Tuning a nanobody against a Lactococcus helix-turn-helix regulator

The target is a helix-turn-helix transcriptional regulator from Lactococcus, possibly just one domain of it. The binder, a nanobody, starts out against a short loop, its flanking helices and both ends of the target chain.

Target sequence: MTKTKLQIMREKKGLTVRELAEKMSENRQWLGNYMAKIEAIEQGASIHCFSDYGIKHLAQVLGCSVDELVEEE

Starting nanobody: EVQLVESGGGLVQPGGSLRLSCAASGFFFSWFYMSWVRQAPGKGLEWIGRINPIGSTKYNPSLQSLVTISRDNSKNTLYLQMNSLRAEDTATYYCARINIKGGRTSDYWGQGTTVTVSS

Every structure and outcome here comes from computation, not measurement. Numbering runs sequentially along each chain, not by an antibody scheme. Of the binder positions discussed, 28–33 lie in CDR1, 50–58 in CDR2 and 99–107 in CDR3.

1. Would the binder be predicted to bind better or worse after W31F and Y33F? In CDR1, W31 rests against the target's K37, A40 and C49, while Y33 touches target S46 and hydrogen-bonds to E73. Worse, apparently, so the starting design stays. The mutant cannot be placed reliably on the target, leaving no contacts to show which change is responsible.

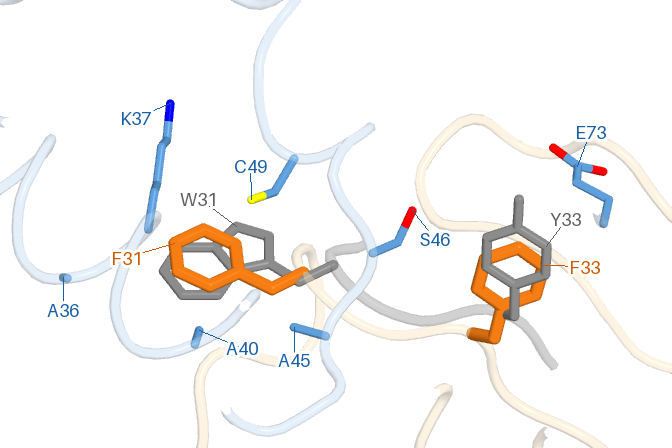
W31F and Y33F near target K37, A40, C49 and E73, with old side chains gray, new ones orange and target residues blue. Each close-up shows one of several predicted models, with close polar atoms joined by dashes; a bond that most other predictions lack is treated as absent in the text.

2. Is a mutant with W31F, F32W and Y33R predicted to improve on the starting design? Between the binder residues just described, F32 touches the target's A45. Yes, by a large margin, and it becomes the best design so far. F31 keeps tryptophan's contacts, including a backbone hydrogen bond to target S46, and adds A36. W32 covers target G44 and A45, and R33 lies along S46 and E73. The broader ring at 32 plausibly suits these small, exposed loop residues, though no change is tested alone.

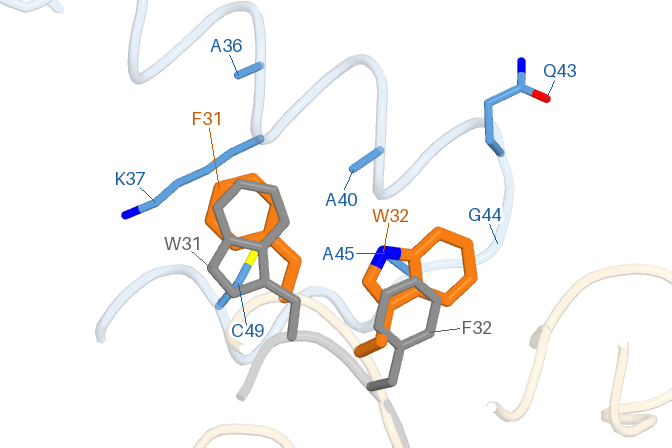
W31F and F32W beside target A36, K37, A40, G44 and A45.

3. Do N52D and I100T improve predicted affinity? In CDR2, N52 grazes the target's H48 and E73; in CDR3, I100 touches target G44 and E71 and makes a backbone hydrogen bond with G44. No, it holds about steady, and neither change is kept. T100 retains that bond and the E71 contact while adding hydrogen bonds to the target backbone at G44 and A45, perhaps offsetting its smaller nonpolar surface.

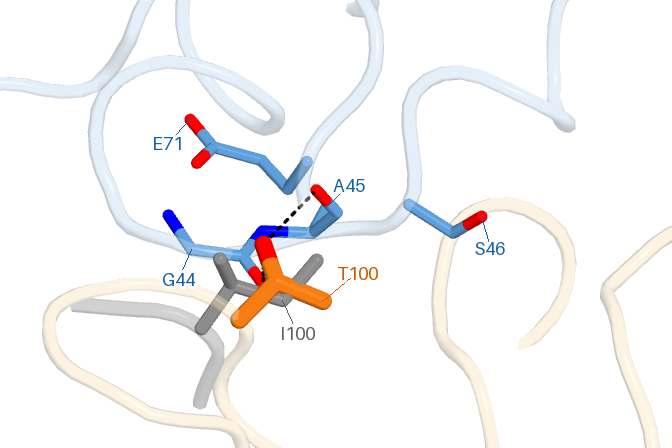
I100T with target G44, A45, S46 and E71.

4. Should we expect better or worse binding after R33Y and I100R? R33 lies against the target's S46 and E73, and I100 against its G44 and E71. Worse, so both are dropped. Y33 hydrogen-bonds to target E73, and R100 to the backbone of E71 and E72, while binder K101 loses touch with target G44. New polar bonds may not repay the cost of displacing water.

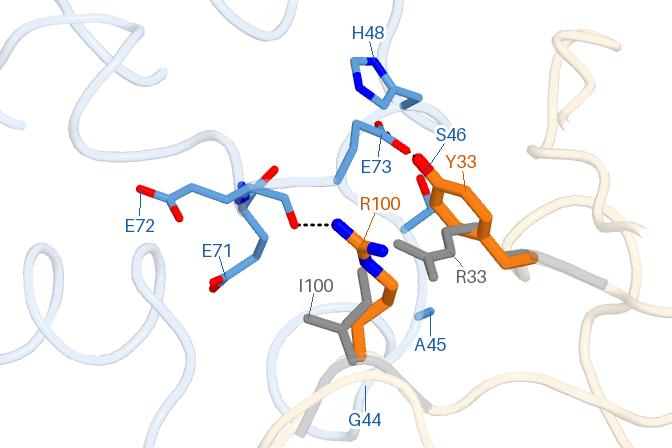
I100R and R33Y near target G44, S46, E71, E72 and E73.

5. Is the W32S, K58L mutant predicted to beat the best design so far? W32 covers the target's G44 and A45, whereas K58 only brushes its E73. No, it is a large step backward. The nanobody sits differently, with L58 against target Q43, G44 and A45 and S32 making no lasting contact. Removing a ring while adding a greasy side chain elsewhere may encourage this rearrangement.

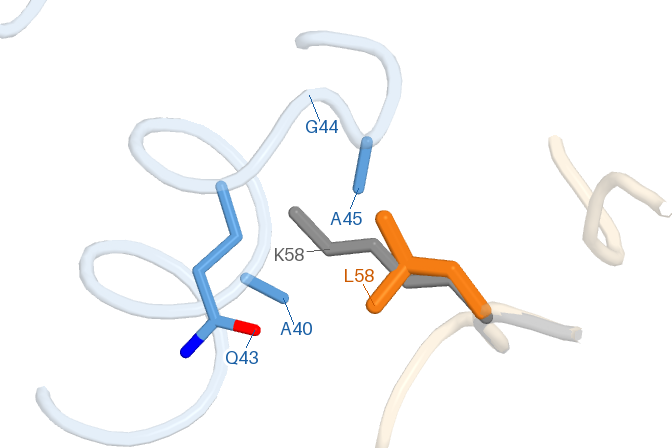
K58L near target Q43, G44 and A45, with the old binder laid onto the new pose.

6. Does modelled affinity rise with W32V and R33N? These CDR1 neighbours together touch the target's G44, A45, S46 and E73. No, it drops. V32 reaches only target A45, and N33 hydrogen-bonds to E73 but leaves S46. Binder K101 trades target G44 for T2. Thinner coverage of the target loop is a likely cause, and either change could contribute.

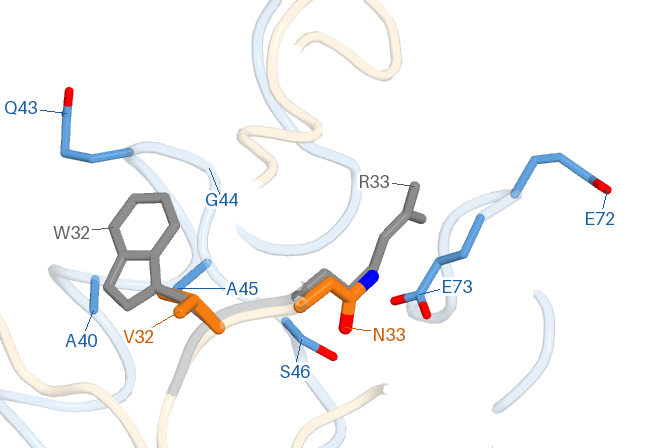
W32V and R33N with target G44, A45, S46 and E73.

7. Would R50H, P53Q and I54S make predicted binding better or worse? In CDR2, R50 touches the target's E73, P53 nestles against its S46, H48 and C49, and I54 skims H48. Far worse. H50 and S54 find no stable partner, and although Q53 hydrogen-bonds to target S46, binder F31 loses its backbone bond to that residue. The CDR2 changes thus seem to unsettle CDR1 too.

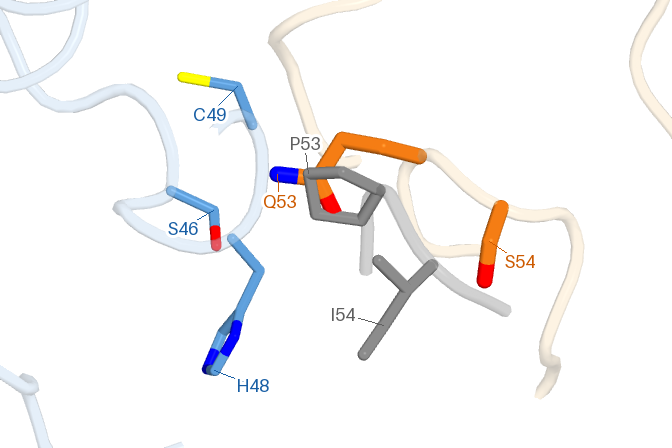
P53Q and I54S beside target S46, H48 and C49.

8. Is a mutant with G102F and D107Y predicted to be an improvement? Neither original CDR3 residue touches the target consistently. Yes, and both changes carry forward. F102 settles against the target's K5 and I8, and its backbone hydrogen-bonds to E71. Nearby contacts shift, with binder W32 reaching target Q43. Since Y107 stays off the interface, the likelier contributor is the ring at 102, which suits isoleucine and lysine's hydrocarbon stem, but the changes are not separated.

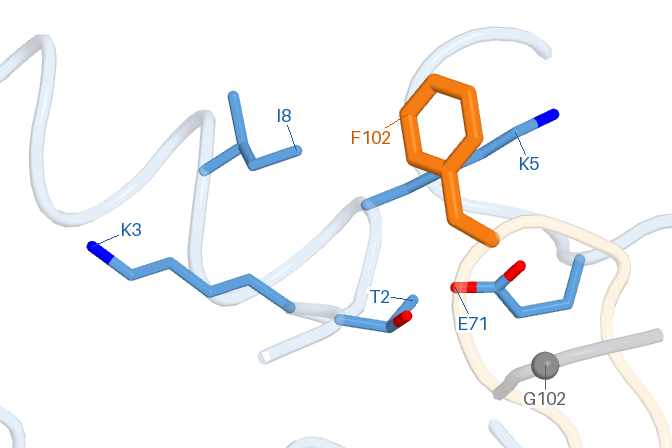
G102F near target K5, I8 and E71, with the old binder laid onto the new pose.

9. Do I100V, F102H and R104L raise computed affinity? I100 now touches the target's E71 and E73, F102 covers its K5 and I8, and R104 grazes its T2. No, it falls. V100 loses target E73, H102 moves to M1 and T2 and gives up the bond to E71, and L104 has no regular partner. Leaving the nonpolar patch probably hurts, as may the shorter side chain at 100.

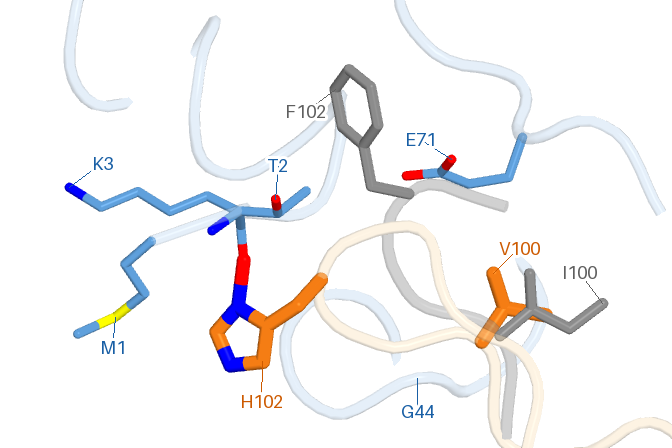
F102H and I100V near target M1, T2, G44 and E71, with the old binder laid onto the new pose.

10. Would binding be expected to strengthen or weaken after R33L and R50H? Both arginines form salt bridges with the target's E73, and R33 also touches its S46. Neither, it should be similar, and the arginines stay. L33 leans on target E73 while H50 hardly reaches it. The salt bridges apparently add little net benefit, as is common at an exposed chain end.

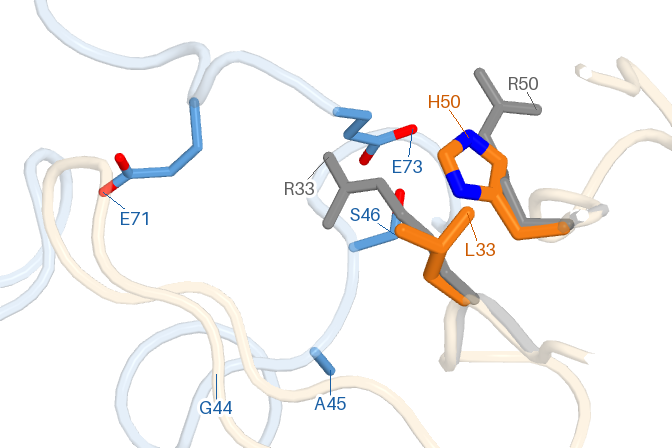
R33L and R50H with target S46, E71 and E73.

11. Is the F31N, R33Y, G103I mutant predicted to surpass the best design so far? F31 sits among the target's A36, K37, A40 and C49, R33 pairs with its E73, and the backbone of G103 bonds to its E71. No, it falls far behind, and no dependable binding arrangement emerges. Losing the ring at 31 is a plausible cause, but replacing a flexible glycine could also strain CDR3.

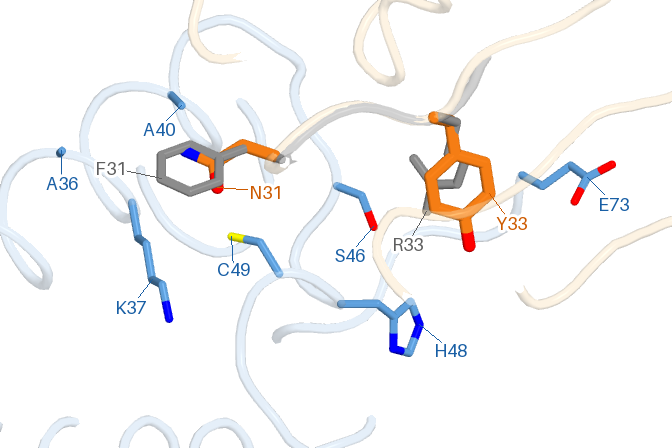
F31N and R33Y near target A36, K37, A40, C49 and E73.

12. Does predicted affinity improve with F31M, W32F and F102N? F31 occupies the target patch around A40, W32 spans target Q43 to A45, and F102 meets target K5 and I8. No, it drops sharply. M31 loses target A36, F32 loses Q43, and N102 loses K5 and I8, while binder P53 slips off target H48 and C49. The backbone bonds at 31 and 102 survive, suggesting that they cannot make up for poorer side-chain fit.

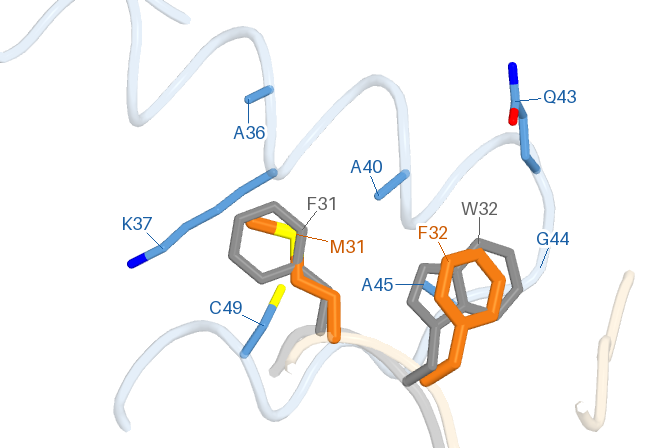
F31M and W32F beside target A36, A40, Q43, G44 and A45.

13. Would modelled binding be better or worse after I100R and R104E? I100 lies against the target's E71 and E73, and R104 just reaches its T2. Worse, it appears. Yet R100 keeps its contacts and adds a salt bridge to target E73 and a bond to the E72 backbone, while E104 hydrogen-bonds to target T2. The contacts do not explain the result, though I100R also features in the setback of mutant 4.

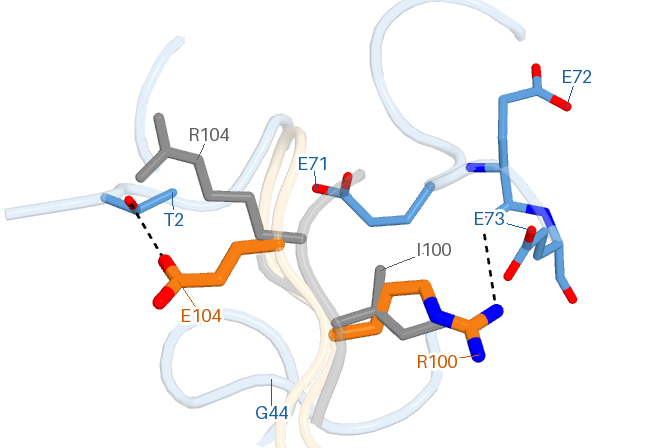
I100R and R104E with target T2, E71, E72 and E73.

14. Is the F31S, R50N mutant a predicted advance? F31 covers the target's A36, K37, A40 and C49, and R50 forms a salt bridge with its E73. No, it is a major setback, with no trustworthy placement on the target. Because mutant 10 tolerates losing that salt bridge, suspicion falls mainly on swapping a large nonpolar ring for a small polar serine.

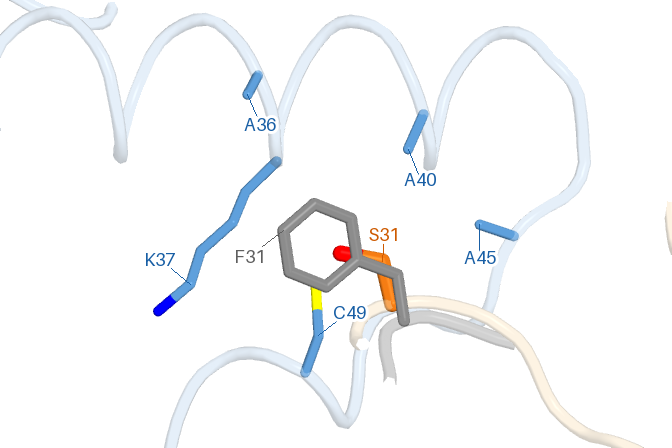
F31S near target A36, K37, A40 and C49.

15. Do R50M and N52Q increase expected affinity? R50 pairs with the target's E73, and N52 lightly touches its H48. No, it decreases. Q52 hydrogen-bonds to target S46, but M50 makes no persistent contact, and binder R33 lets go of target E73. Mutant 10 also lacks the salt bridges but still touches E73, so the fuller withdrawal here, or the longer side chain at 52, may be to blame.

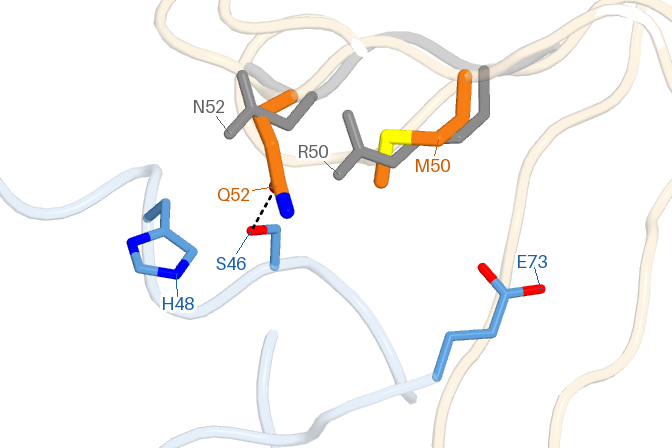
N52Q and R50M with target S46, H48 and E73.

16. Would the binder be predicted to bind better or worse after P53V and N99L? P53 touches the target's S46, H48 and C49, while N99 skims its Q43 and G44. Better, and both changes are kept. V53 retains target S46 and H48 but not C49, L99 remains marginal, and binder W32 gains target A40. The loops may settle more favorably, though the contacts offer little explanation and single out neither change.

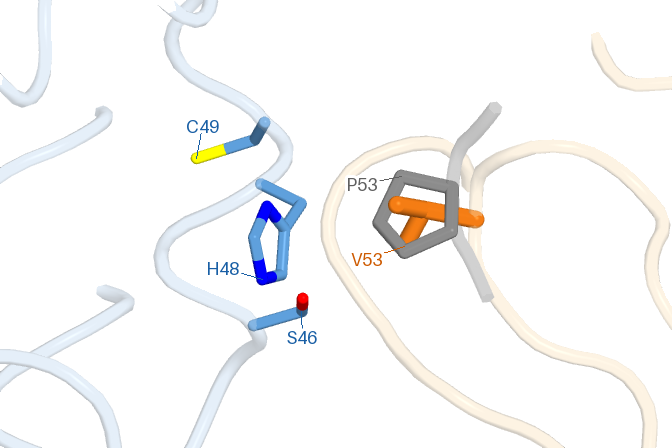
P53V beside target S46, H48 and C49.

Mutant 16 is the best design overall, predicted to be far better than the start. It carries W31F, F32W, Y33R, P53V, N99L, G102F and D107Y.

Final nanobody: EVQLVESGGGLVQPGGSLRLSCAASGFFFSFWRMSWVRQAPGKGLEWIGRINVIGSTKYNPSLQSLVTISRDNSKNTLYLQMNSLRAEDTATYYCARILIKFGRTSYYWGQGTTVTVSS

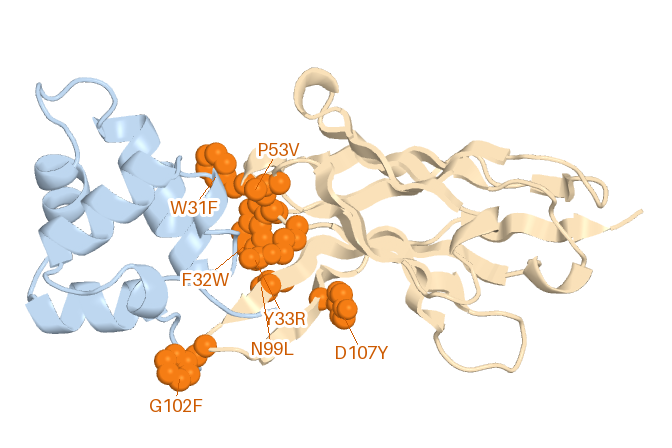
The whole final complex, with the target pale blue, the binder pale orange and side chains that differ from the start as orange spheres.

What does this target want from a binder? The predictions favor aromatic coverage: phenylalanine at 31 against target A36, K37, A40 and C49, tryptophan at 32 across target A40 and Q43 to A45, and phenylalanine at 102 against target K5 and I8. Backbone hydrogen bonds accompany these rings, joining binder 31 to target S46, binder 100 to target G44, and binder 102 and 103 to target E71.

Around that core, the predictions favor valine at 53 together with leucine at 99, and an uncharged, branched residue such as isoleucine at 100. Arginines at 33 and 50 suit the target's acidic tail, but a leucine and histidine pair does about as well. The changes to avoid, judging from mutants that each alter several positions, are smaller or polar replacements for the rings, arginine at 100, and trading close nonpolar fit for extra hydrogen bonds.